The target is a domain of the human collagen alpha-1(XVI) chain (COL16A1), an extracellular matrix protein. The site considered here spans several strands and their neighbouring loops, mixing charged, polar and aromatic side chains.

Target sequence: GFNLIHRLSLMKTSAIKKIRNPKGPLILRLGAAPVTQPTRRVFPRGLPEEFALVLTLLLKKHTHQKTWYLFQVTDANGYPQISLEVNSQERSLELRAQGQDGDFVSCIFPVPQLFDLRWHKLMLSVAGRVASVHVDCSSASSQPLGPRRPMRPVGHVFLGLDAEQGKPVSFDLQQVHIYCDP

Starting antibody Fv: VH: QVQLVESGGGLVKPGGSLRLSCAASGFTFSSYWMHWIRQAPGKGLEWVSYIYQSGSSTYYADSVKGRFTISRDNAKSSLYLQMNSLRAEDTAVYYCARTSSGRSPFDYWGQGTLVTVSS VL: DIQMTQSPSSLSASVGDRVTITCQASQDISNYLNWYQQKPGKAPKLLIYAASNLQTGVPSRFSGSGSGTDFTFTISGLQPEDIATYYCQQYDNRPYTFGGGTKVEIK

Predicted structure:
Amino acid sequence: GFNLIHRLSLMKTSAIKKIRNPKGPLILRLGAAPVTQPTRRVFPRGLPEEFALVLTLLLKKHTHQKTWYLFQVTDANGYPQISLEVNSQERSLELRAQGQDGDFVSCIFPVPQLFDLRWHKLMLSVAGRVASVHVDCSSASSQPLGPRRPMRPVGHVFLGLDAEQGKPVSFDLQQVHIYCDP
Amino acid sequence: QVQLVESGGGLVKPGGSLRLSCAASGFTFSSYWMHWIRQAPGKGLEWVSYIYQSGSSTYYADSVKGRFTISRDNAKSSLYLQMNSLRAEDTAVYYCARTSSGRSPFDYWGQGTLVTVSS
Amino acid sequence: DIQMTQSPSSLSASVGDRVTITCQASQDISNYLNWYQQKPGKAPKLLIYAASNLQTGVPSRFSGSGSGTDFTFTISGLQPEDIATYYCQQYDNRPYTFGGGTKVEIK
């Protein structure tokens, strides 16, 4: 698997506060600086068609009014290739990806449990024409996903980006991994 | 083919109201941010408002905030602008346009509809 | 709000001339700048996005450069069909704002 904490250089970014947790993993407090790297550094051969994205995160109260990208890959021109977007008003996640026909394909997952100001483990699985979301130990929510364009290793990867203002979004993170064999 | 067609412009007195429509075709409407941009006669372009894909988030230029309401009906592939308490300075051609994100260009525009606010 | 100052407001040039238009942002907008062409009675048309990237179907005589606060748009060999008003527009942050426009005419 790909440890995005390392590939996005989060430990080497001085503006990201590292909070010691004597009873568990180190906490990374995001929001003070942009979290972005060129896609070619994070995914030199692109993101495979089938993958899992796993995060252990804490959403904060002030993000409950925001629409923001938890994870996004753009192309060289800044257009989204794939996005996992938090819609706080709807308490949902939207997965959007470029479709084979040049338009977007998408699916939406209700995730009201993420908005209780507690730590959660979130897993997004993309396999074939289906995407699934798990929160903690609960049952998966699965949605059909149309045929996608292969993700190209160009552009930038973002973690925690305000969809409207393009500024860093504050949240706490303990884990973020990509597994290429879900 | 992507098409955006505005309608509903016309002559209205100051303090009046008008509702603009934008009919979209040739693309998955619900996957795009939609915007209104206006241009007063002989003047430059001014961004007015946007609405997110689902309709859950909106934003307005200060010049229209509190008077204009943007909305969308994804089942009808239609965008709307309700304009209340109209003023002479709202006189403009109104364009609808789309973006794929909050940091993407306006890649397609409608042809515009003229709103004239005059006594 | 991010203010966009565009220069000149108008210019006249001969067919074949190199035309340069500048745009200055009131704060750092990275490369989040577009250039549009608008002919009389028509909607604007996207020419350049992300400061320097040519939109599909746009002739190669159009180009853009810059980052941060200072941006330049160039027509490398002016053609009669390039008579239009040109606008820069930042999309780094809302409200999205346009330059005042540059009207390009043939001498």
């Amino acid at each position: 698997g790909f440890n995005l904490i390392h590939r996005l250089s989060l430990m080497k970014t001085s503006a990201i506060k590292k909070i010691r947790n004597p009873k568990g993993p180190l906490i990374l407090r995001l929001g003070a600086a942009p979290v972005t790297q060129p896609t070619r550094r994070v995914f030199p051969r692109g993101l495979p068609e089938e993958f899992a994205l796993v995060l252990t995160l804490l959403l904060k109260k002030h993000t409950h009014q925001k629409t923001w990208y938890l994870f996004q890959v753009t192309d060289a021109n800044g257009y989204p290739q794939i996005s996992l977007e938090v819609n706080s008003q709807e308490r949902s996640l939207e997965l959007r990806a470029q479709g084979q026909d040049g338009d977007f394909v998408s699916c939406i997952f209700p995730v009201p449990q993420l908005f209780d100001l507690r730590w959660h483990k979130l897993m997004l699985s993309v396999a074939g024409r289906v995407a699934s979301v798990h929160v903690d130990c609960s049952s998966a929510s699965s949605q059909p996903l149309g045929p996608r364009r292969p993700m190209r290793p160009v552009g930038h990867v973002f973690l925690g980006l305000d969809a409207e203002q393009g500024k860093p979004v504050s949240f706490d993170l303990q884990q973020v991994h990509i597994y290429c064999d879900p | 083919q992507v098409q955006l067609v505005e309608s509903g412009g016309g002559l209205v007195k100051p303090g009046g109201s008008l509702r603009l429509s934008c009919a979209a075709s040739g693309f998955t409407f619900s996957s795009y941010w939609m915007h209104w941009i206006r241009q007063a006669p002989g003047k430059g372009l001014e961004w007015v408002s946007y609405i997110y894909q689902s309709g859950s988030s909106t934003y307005y230029a200060d010049s229209v905030k509190g008077r204009f309401t943007i909305s969308r009906d994804n089942a009808k592939s239609s965008l709307y602008l309700q304009m209340n308490s109209l003023r002479a300075e709202d006189t403009a051609v109104y364009y609808c346009a789309r973006t794929s994100s909050g940091r993407s260009p306006f890649d397609y525009w409608g042809q515009g509809t003229l709103v004239t606010v005059s006594s | 709000d991010i203010q966009m100052t565009q220069s000149p407001s108008s210019l006249s040039a001969s067919v074949g001339d190199r035309v340069t238009i500048t745009c200055q942002a009131s704060q750092d907008i990275s490369n989040y700048l577009n250039w549009y062409q608008q002919k009389p009675g028509k909607a604007p048309k996207l020419l350049i996005y992300a400061a320097s990237n040519l939109q599909t179907g746009v002739p190669s005589r159009f180009s853009g450069s810059g980052s941060g606060t200072d941006f330049t748009f160039t027509i490398s060999g002016l053609q009669p069909e390039d008579i239009a008003t040109y606008y820069c527009q930042q999309y780094d942050n809302r409200p999205y704002t346009f330059g005042g426009g540059t009207k390009v005419e043939i001498k």

All structures here are computed, and each mutation's effect is inferred from a model's score for the interface, not measured. Numbering is sequential along each chain. Antibody residues are marked VH or VL; unmarked residues are the target's. Each design is built on and compared with the best so far, the incumbent.

## Design 1

The starting antibody has no reliable pose, so no contacts can be assigned. What does R to Q at position 94 of VL do?

Prediction: The score stays equally poor, and the antibody remains unplaced.

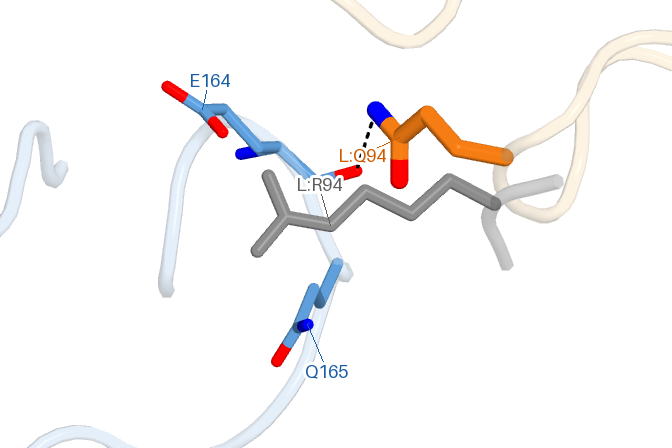
VL R to Q at position 94 near E164 and Q165, with old side chains gray, new ones orange and target residues blue. The close-ups each come from a single predicted structure, whose polar contacts are dashed; the discussion ignores those that don't recur across predictions.

## Design 2

Still without contacts, what follows from T to H at position 28 and Y to L at position 32 of VH?

Prediction: The design is just as poor by the score. No dependable pose emerges, and the start remains the incumbent.

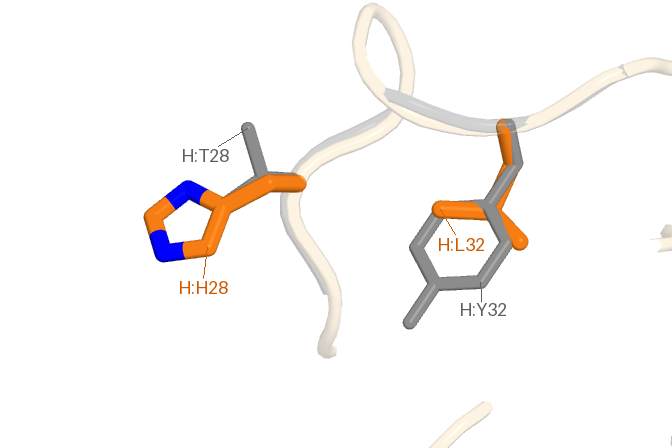
The mutations at VH 28 and 32, old binder overlaid on the new pose, with no target residue close enough to draw.

## Design 3

What if VH serines, also without assignable contacts, grow larger: S to R at position 54, S to Y at position 57 and S to Y at position 100?

Prediction: The modelled interface improves greatly, and this becomes the incumbent. VH R54 forms salt bridges with E90 and E94, VH Y57 lies against Q65, K66, T67 and Q89, and VH Y100 meets G78, Y79, P80 and F104. Complementary charge and broad aromatic surfaces probably anchor the pose, though the credit cannot be divided.

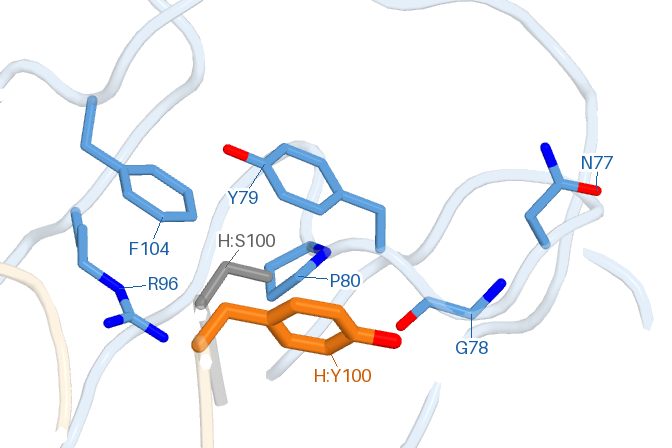
VH S to Y at position 100, with Y79, P80, R96 and F104.

## Design 4

VH W33 touches T67, A163 and E164, VH Y52 hydrogen-bonds to T67 and E85, and VH R54 pairs with glutamates. What about W to Y at position 33, Y to N at position 52 and R to L at position 54?

Prediction: The design is far inferior by the score. The pose becomes uncertain, plausibly because aromatic surface and charge are lost together.

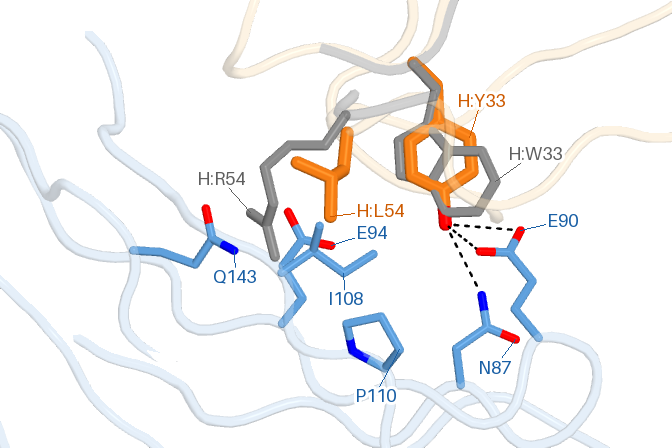
The mutations at VH 33 and 54, old binder overlaid on the new pose, with N87, E90, E94 and I108.

## Design 5

VH S31 contacts R96 and F104, VH S56 bonds to N87, and VH S104 has no stable partner. How do S to N at position 31, S to Q at position 56 and S to Y at position 104 fare?

Prediction: Predicted affinity is slightly higher, and all three are kept. VH N31 hydrogen-bonds to S106 and the F104 backbone, VH Q56 rests on E90, and VH Y104 reaches Q72, Y79 and P80. Contacts lost by VH T28 and Y32 may offset some of the gain.

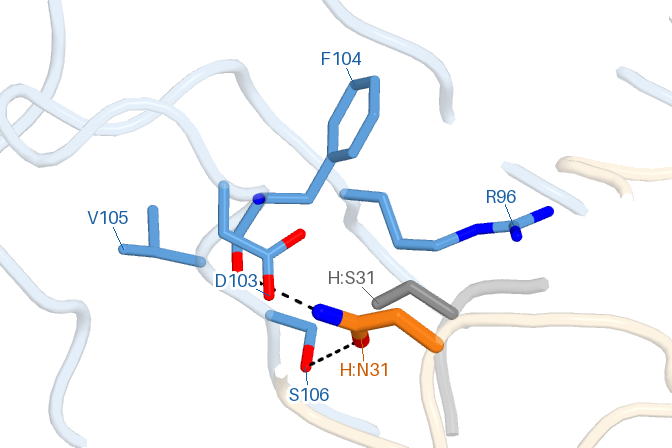
VH S to N at position 31, with R96, F104 and S106.

## Design 6

VH R54 pairs with E90 and E94 and leans on I108. What does R to M at position 54 do alone?

Prediction: It is predicted to impair binding. Methionine keeps the I108 contact but loses the salt bridges, suggesting that this acidic patch needs positive charge.

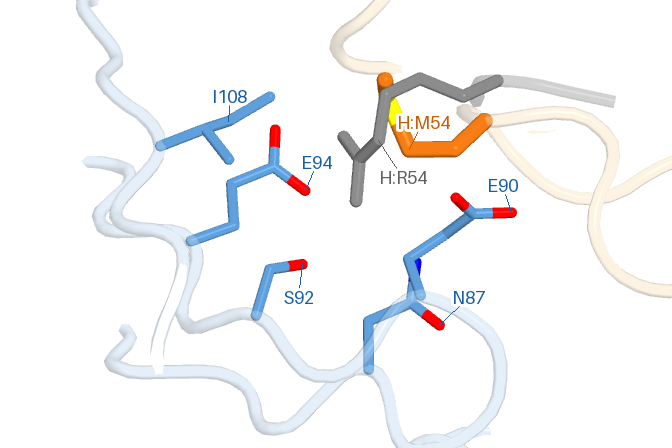
VH R to M at position 54, with E90, E94 and I108.

## Design 7

VH W33 rests on E164, while VH Y100 bonds to S83 amid Y69, P80, R96 and F104. What of W to R at position 33 with Y to W at position 100?

Prediction: The modelled interface deteriorates sharply. VH R33 gains a salt bridge to E164, but VH W100 lacks the S83 hydrogen bond, and VH Q53 loses its bonds to E85 and E94. Either mutation may disturb the surrounding fit.

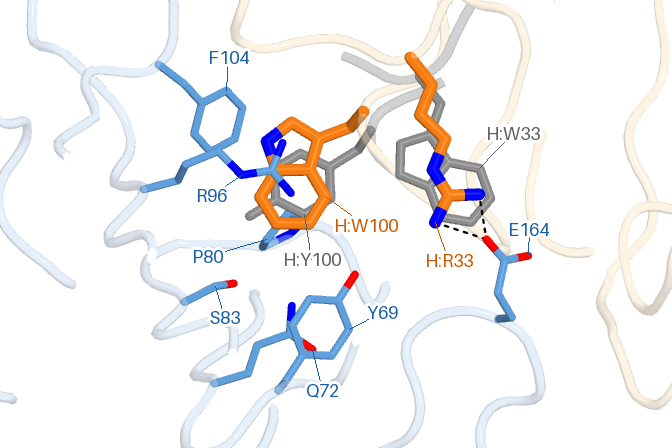
The mutations at VH 33 and 100, with Y69, S83, R96 and E164.

## Design 8

VH Q56 touches E90, and VL Q89 has no lasting target contact. What happens with Q to S at position 56 of VH and Q to L at position 89 of VL?

Prediction: Predicted affinity is much lower. VH S56 bonds to E90, VL L89 stays out of contact, and VH N31 rearranges its bonds. These changes do not readily explain so large a drop.

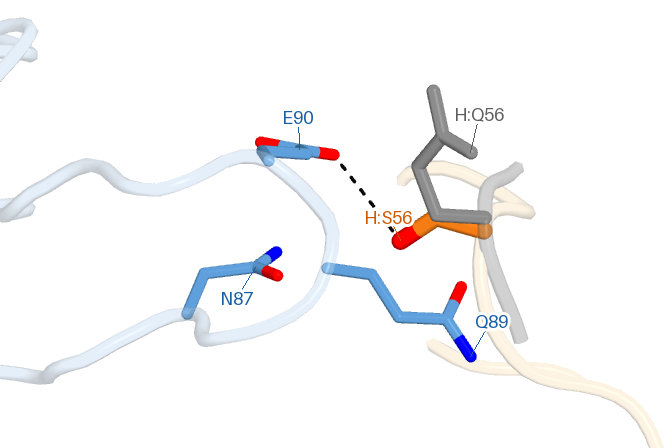
VH Q to S at position 56, with N87, Q89 and E90.

## Design 9

VL R94 forms a salt bridge with E164. What if Q to S at position 56 of VH, beside E90, comes instead with R to Q at position 94 of VL?

Prediction: The score is about level, so the incumbent stays. VH S56 bonds to N87 and E90, and VL Q94 to Q165 and the E164 backbone. This points to VL L89 as the previous design's likely liability.

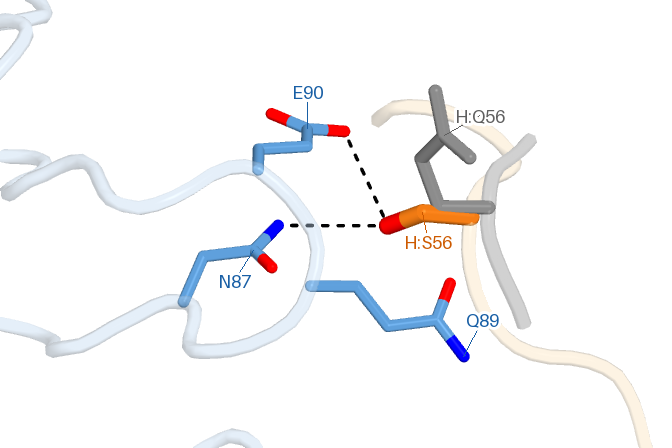
VH Q to S at position 56, beside N87, Q89 and E90.

## Design 10

VH G55 has no regular partner, and VH Q56 still touches E90. How does G to N at position 55 combine with Q to S at position 56?

Prediction: The design is slightly superior by the score and becomes the incumbent. VH S56 bonds to Q89 and E90, and VH Y52 gains contacts with E85 and N87. VH N55 makes no stable contact, so it may act through loop shape.

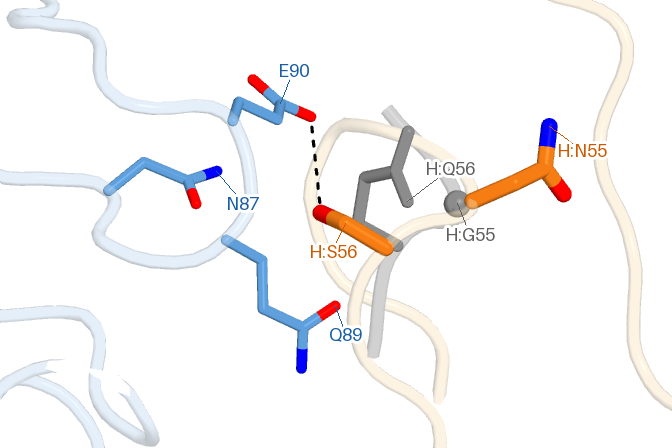
The mutations at VH 55 and 56, with N87, Q89 and E90.

## Design 11

VH Y59 and VL Q55 lack steady partners, and VL N93 bonds to Q165. What comes of Y to R at position 59 of VH, with Q to H at position 55 and N to D at position 93 of VL?

Prediction: Predicted affinity is essentially unchanged, and none is kept. VH R59 pairs with E164 and VL D93 holds Q165, but VL R94 loses its packing against E164, perhaps cancelling any gain.

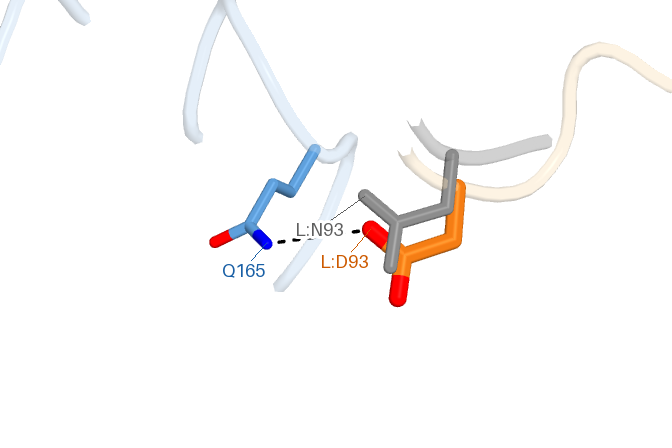
VL N to D at position 93, with Q165.

## Design 12

VH N55 has no partner, VH S56 bonds to Q89 and E90, and VL R94 pairs with E164. What about N to G at position 55 and S to R at position 56 of VH, plus R to Q at position 94 of VL?

Prediction: The design is probably inferior by the score. VH R56 pairs with E90 and VL Q94 bonds to Q165, but the E164 salt bridge and VH Y52's packing against E85 disappear, which may cost more.

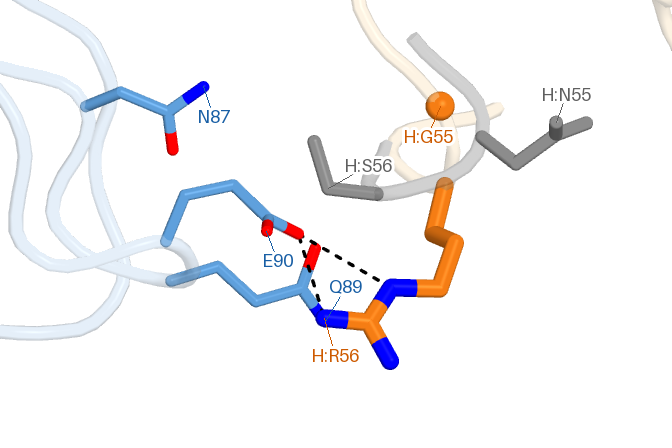
The mutations at VH 55 and 56, near N87, Q89 and E90.

## Design 13

Take N to G at position 55 of VH, with Q to H at position 55 and N to D at position 93 of VL. Of these, only VL N93 contacts the target, at Q165. Which way does the score go?

Prediction: The modelled interface deteriorates. VL D93 keeps Q165, but VH Y52 loosens from E85 and N87. Both VL mutations are tolerated in design 11, so suspicion falls on the flexible glycine.

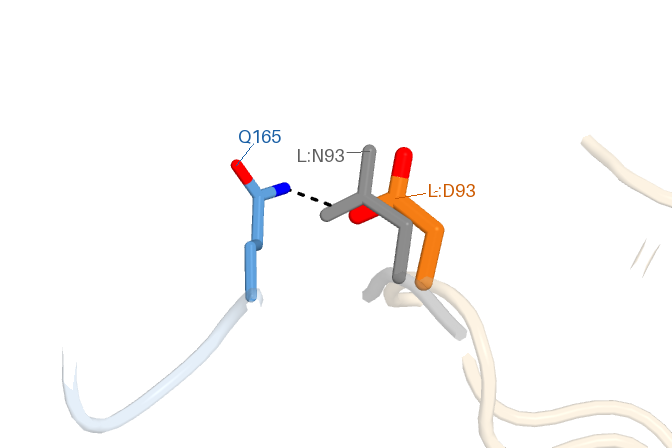
VL N to D at position 93, beside Q165.

## Design 14

Neither VH Y59 nor VL Q55 consistently reaches the target. What do Y to R at position 59 of VH and Q to H at position 55 of VL bring?

Prediction: The score hardly moves, and the incumbent stands. VH R59 again pairs with E164, while VL N93 releases Q165. An extra salt bridge apparently need not bring a net gain.

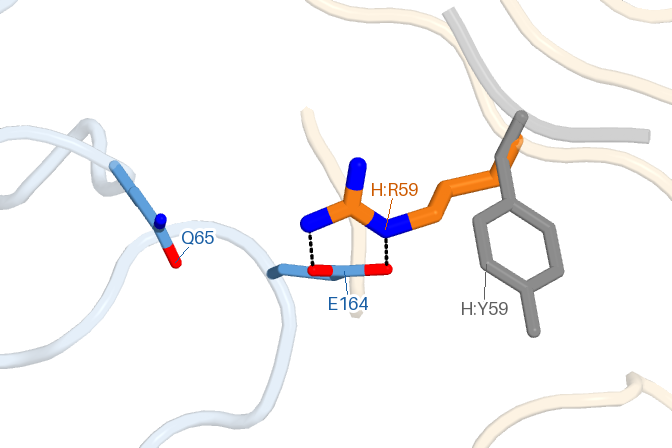
VH Y to R at position 59, with Q65 and E164.

## Design 15

VL N93 hydrogen-bonds to Q165. What does N to H at position 93 do alone?

Prediction: Predicted affinity is about the same, and the asparagine stays. Histidine makes no lasting contact, so that bond seems dispensable.

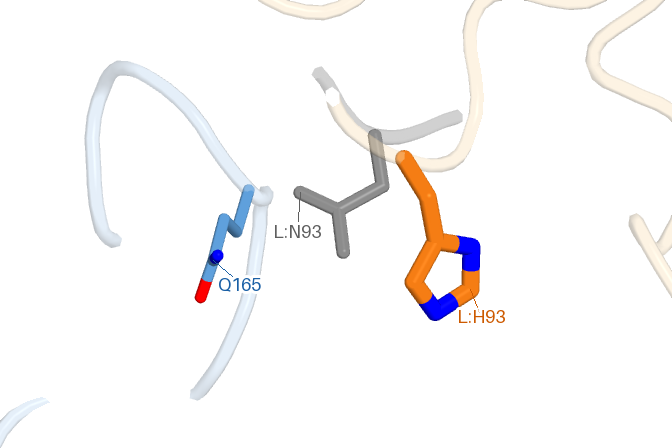
VL N to H at position 93, with Q165.

## Design 16

VL R94 pairs with E164, while VH Y59 lacks a partner. What about Y to R at position 59 of VH with R to L at position 94 of VL?

Prediction: The pair is predicted to improve binding slightly and is carried forward. VH R59 takes over the salt bridge, and VL L94 lies against E164. Given designs 11 and 14, this glutamate may have little use for a second arginine.

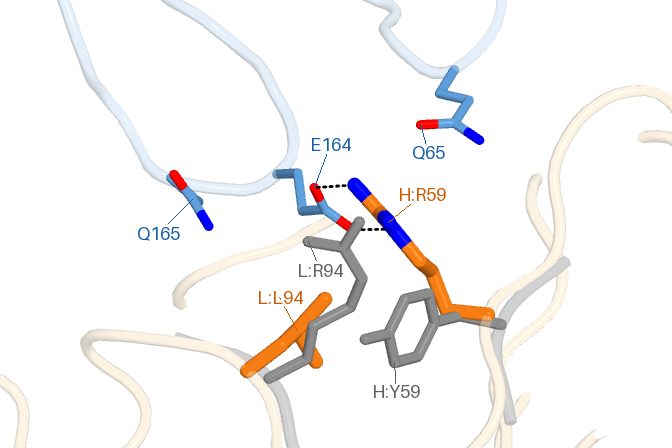
The mutations at VH 59 and VL 94, with Q65, E164 and Q165.

## Design 17

VH R59 and VL L94 meet E164, and VH N55 remains unpartnered. What follows from N to G at position 55 and R to Y at position 59 of VH, with L to M at position 94 of VL?

Prediction: Predicted affinity is lower. VL M94 still touches E164, but VH Y59 only grazes it. The missing salt bridge and the glycine are both plausible causes.

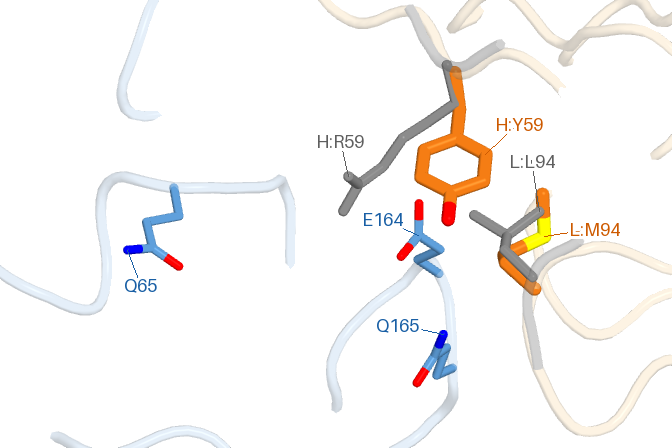
The mutations at VH 59 and VL 94, near Q65, E164 and Q165.

## Design 18

VH Y100 bonds to S83 and touches Y69, VH G102 bonds backbone to backbone with A163, and VH Y104 covers Y79 and P80. How do Y to F at position 100, G to Y at position 102 and Y to M at position 104 fare?

Prediction: The design is inferior by the score. VH F100 loses S83 and Y69, VH Y102 trades A163 for packing against E164 and Q165, and VH M104 keeps the same neighbours. The lost hydrogen bonds may be responsible, though no mutation is isolated.

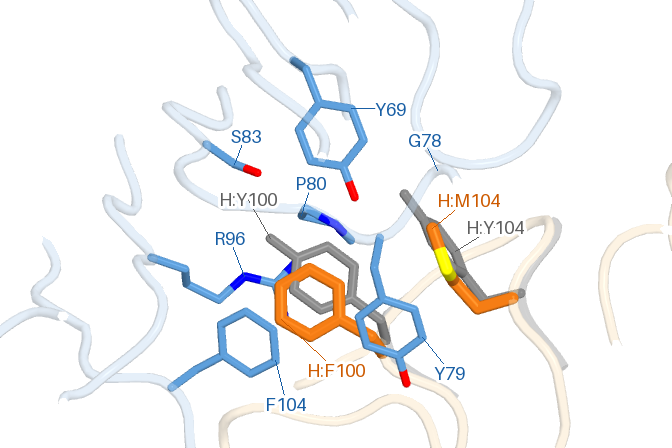
The mutations at VH 100 and 104, with Y69, Y79, P80 and S83.

## What the target asks of a binder

Design 16 is the best overall, far superior to the start by the score and with a confidently modelled interface.

Its sequence: VH: QVQLVESGGGLVKPGGSLRLSCAASGFTFSNYWMHWIRQAPGKGLEWVSYIYQRNSYTRYADSVKGRFTISRDNAKSSLYLQMNSLRAEDTAVYYCARTYSGRYPFDYWGQGTLVTVSS VL: DIQMTQSPSSLSASVGDRVTITCQASQDISNYLNWYQQKPGKAPKLLIYAASNLQTGVPSRFSGSGSGTDFTFTISGLQPEDIATYYCQQYDNLPYTFGGGTKVEIK

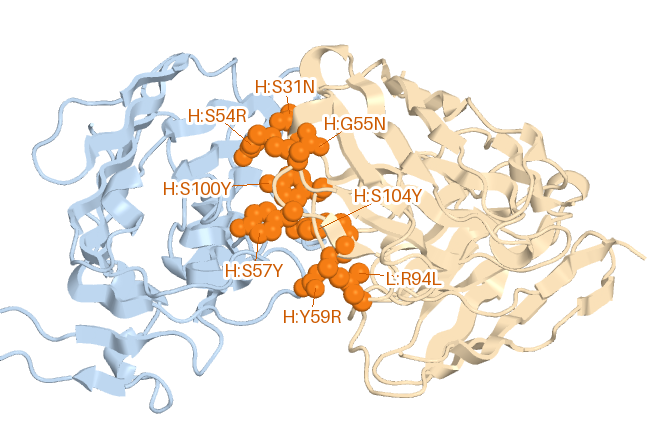
The final complex, target pale blue and binder pale orange, with side chains that differ from the start as orange spheres.

The predictions favor positive charge facing the target's glutamates. The clearest case is VH R54 against E90 and E94. At E164 one arginine seems enough, preferably VH R59 with VL L94 alongside.

They also favor aromatics across the site: VH Y57 along Q65 to T67, VH Y52 at E85 and N87, VH W33 at A163 and E164, VH Y104 over Y79 and P80, and VH Y100 among Y69, P80, R96 and F104, bonded to S83. Small polar residues, VH N31 and VH S56, add hydrogen bonds, while VH N55 may help indirectly. Most of these preferences rest on combined mutations.

The models argue against removing the charge at VH 54 and, less directly, against glycine at VH 55, leucine at VL 89, and replacing VH W33, VH Y100 or VH G102.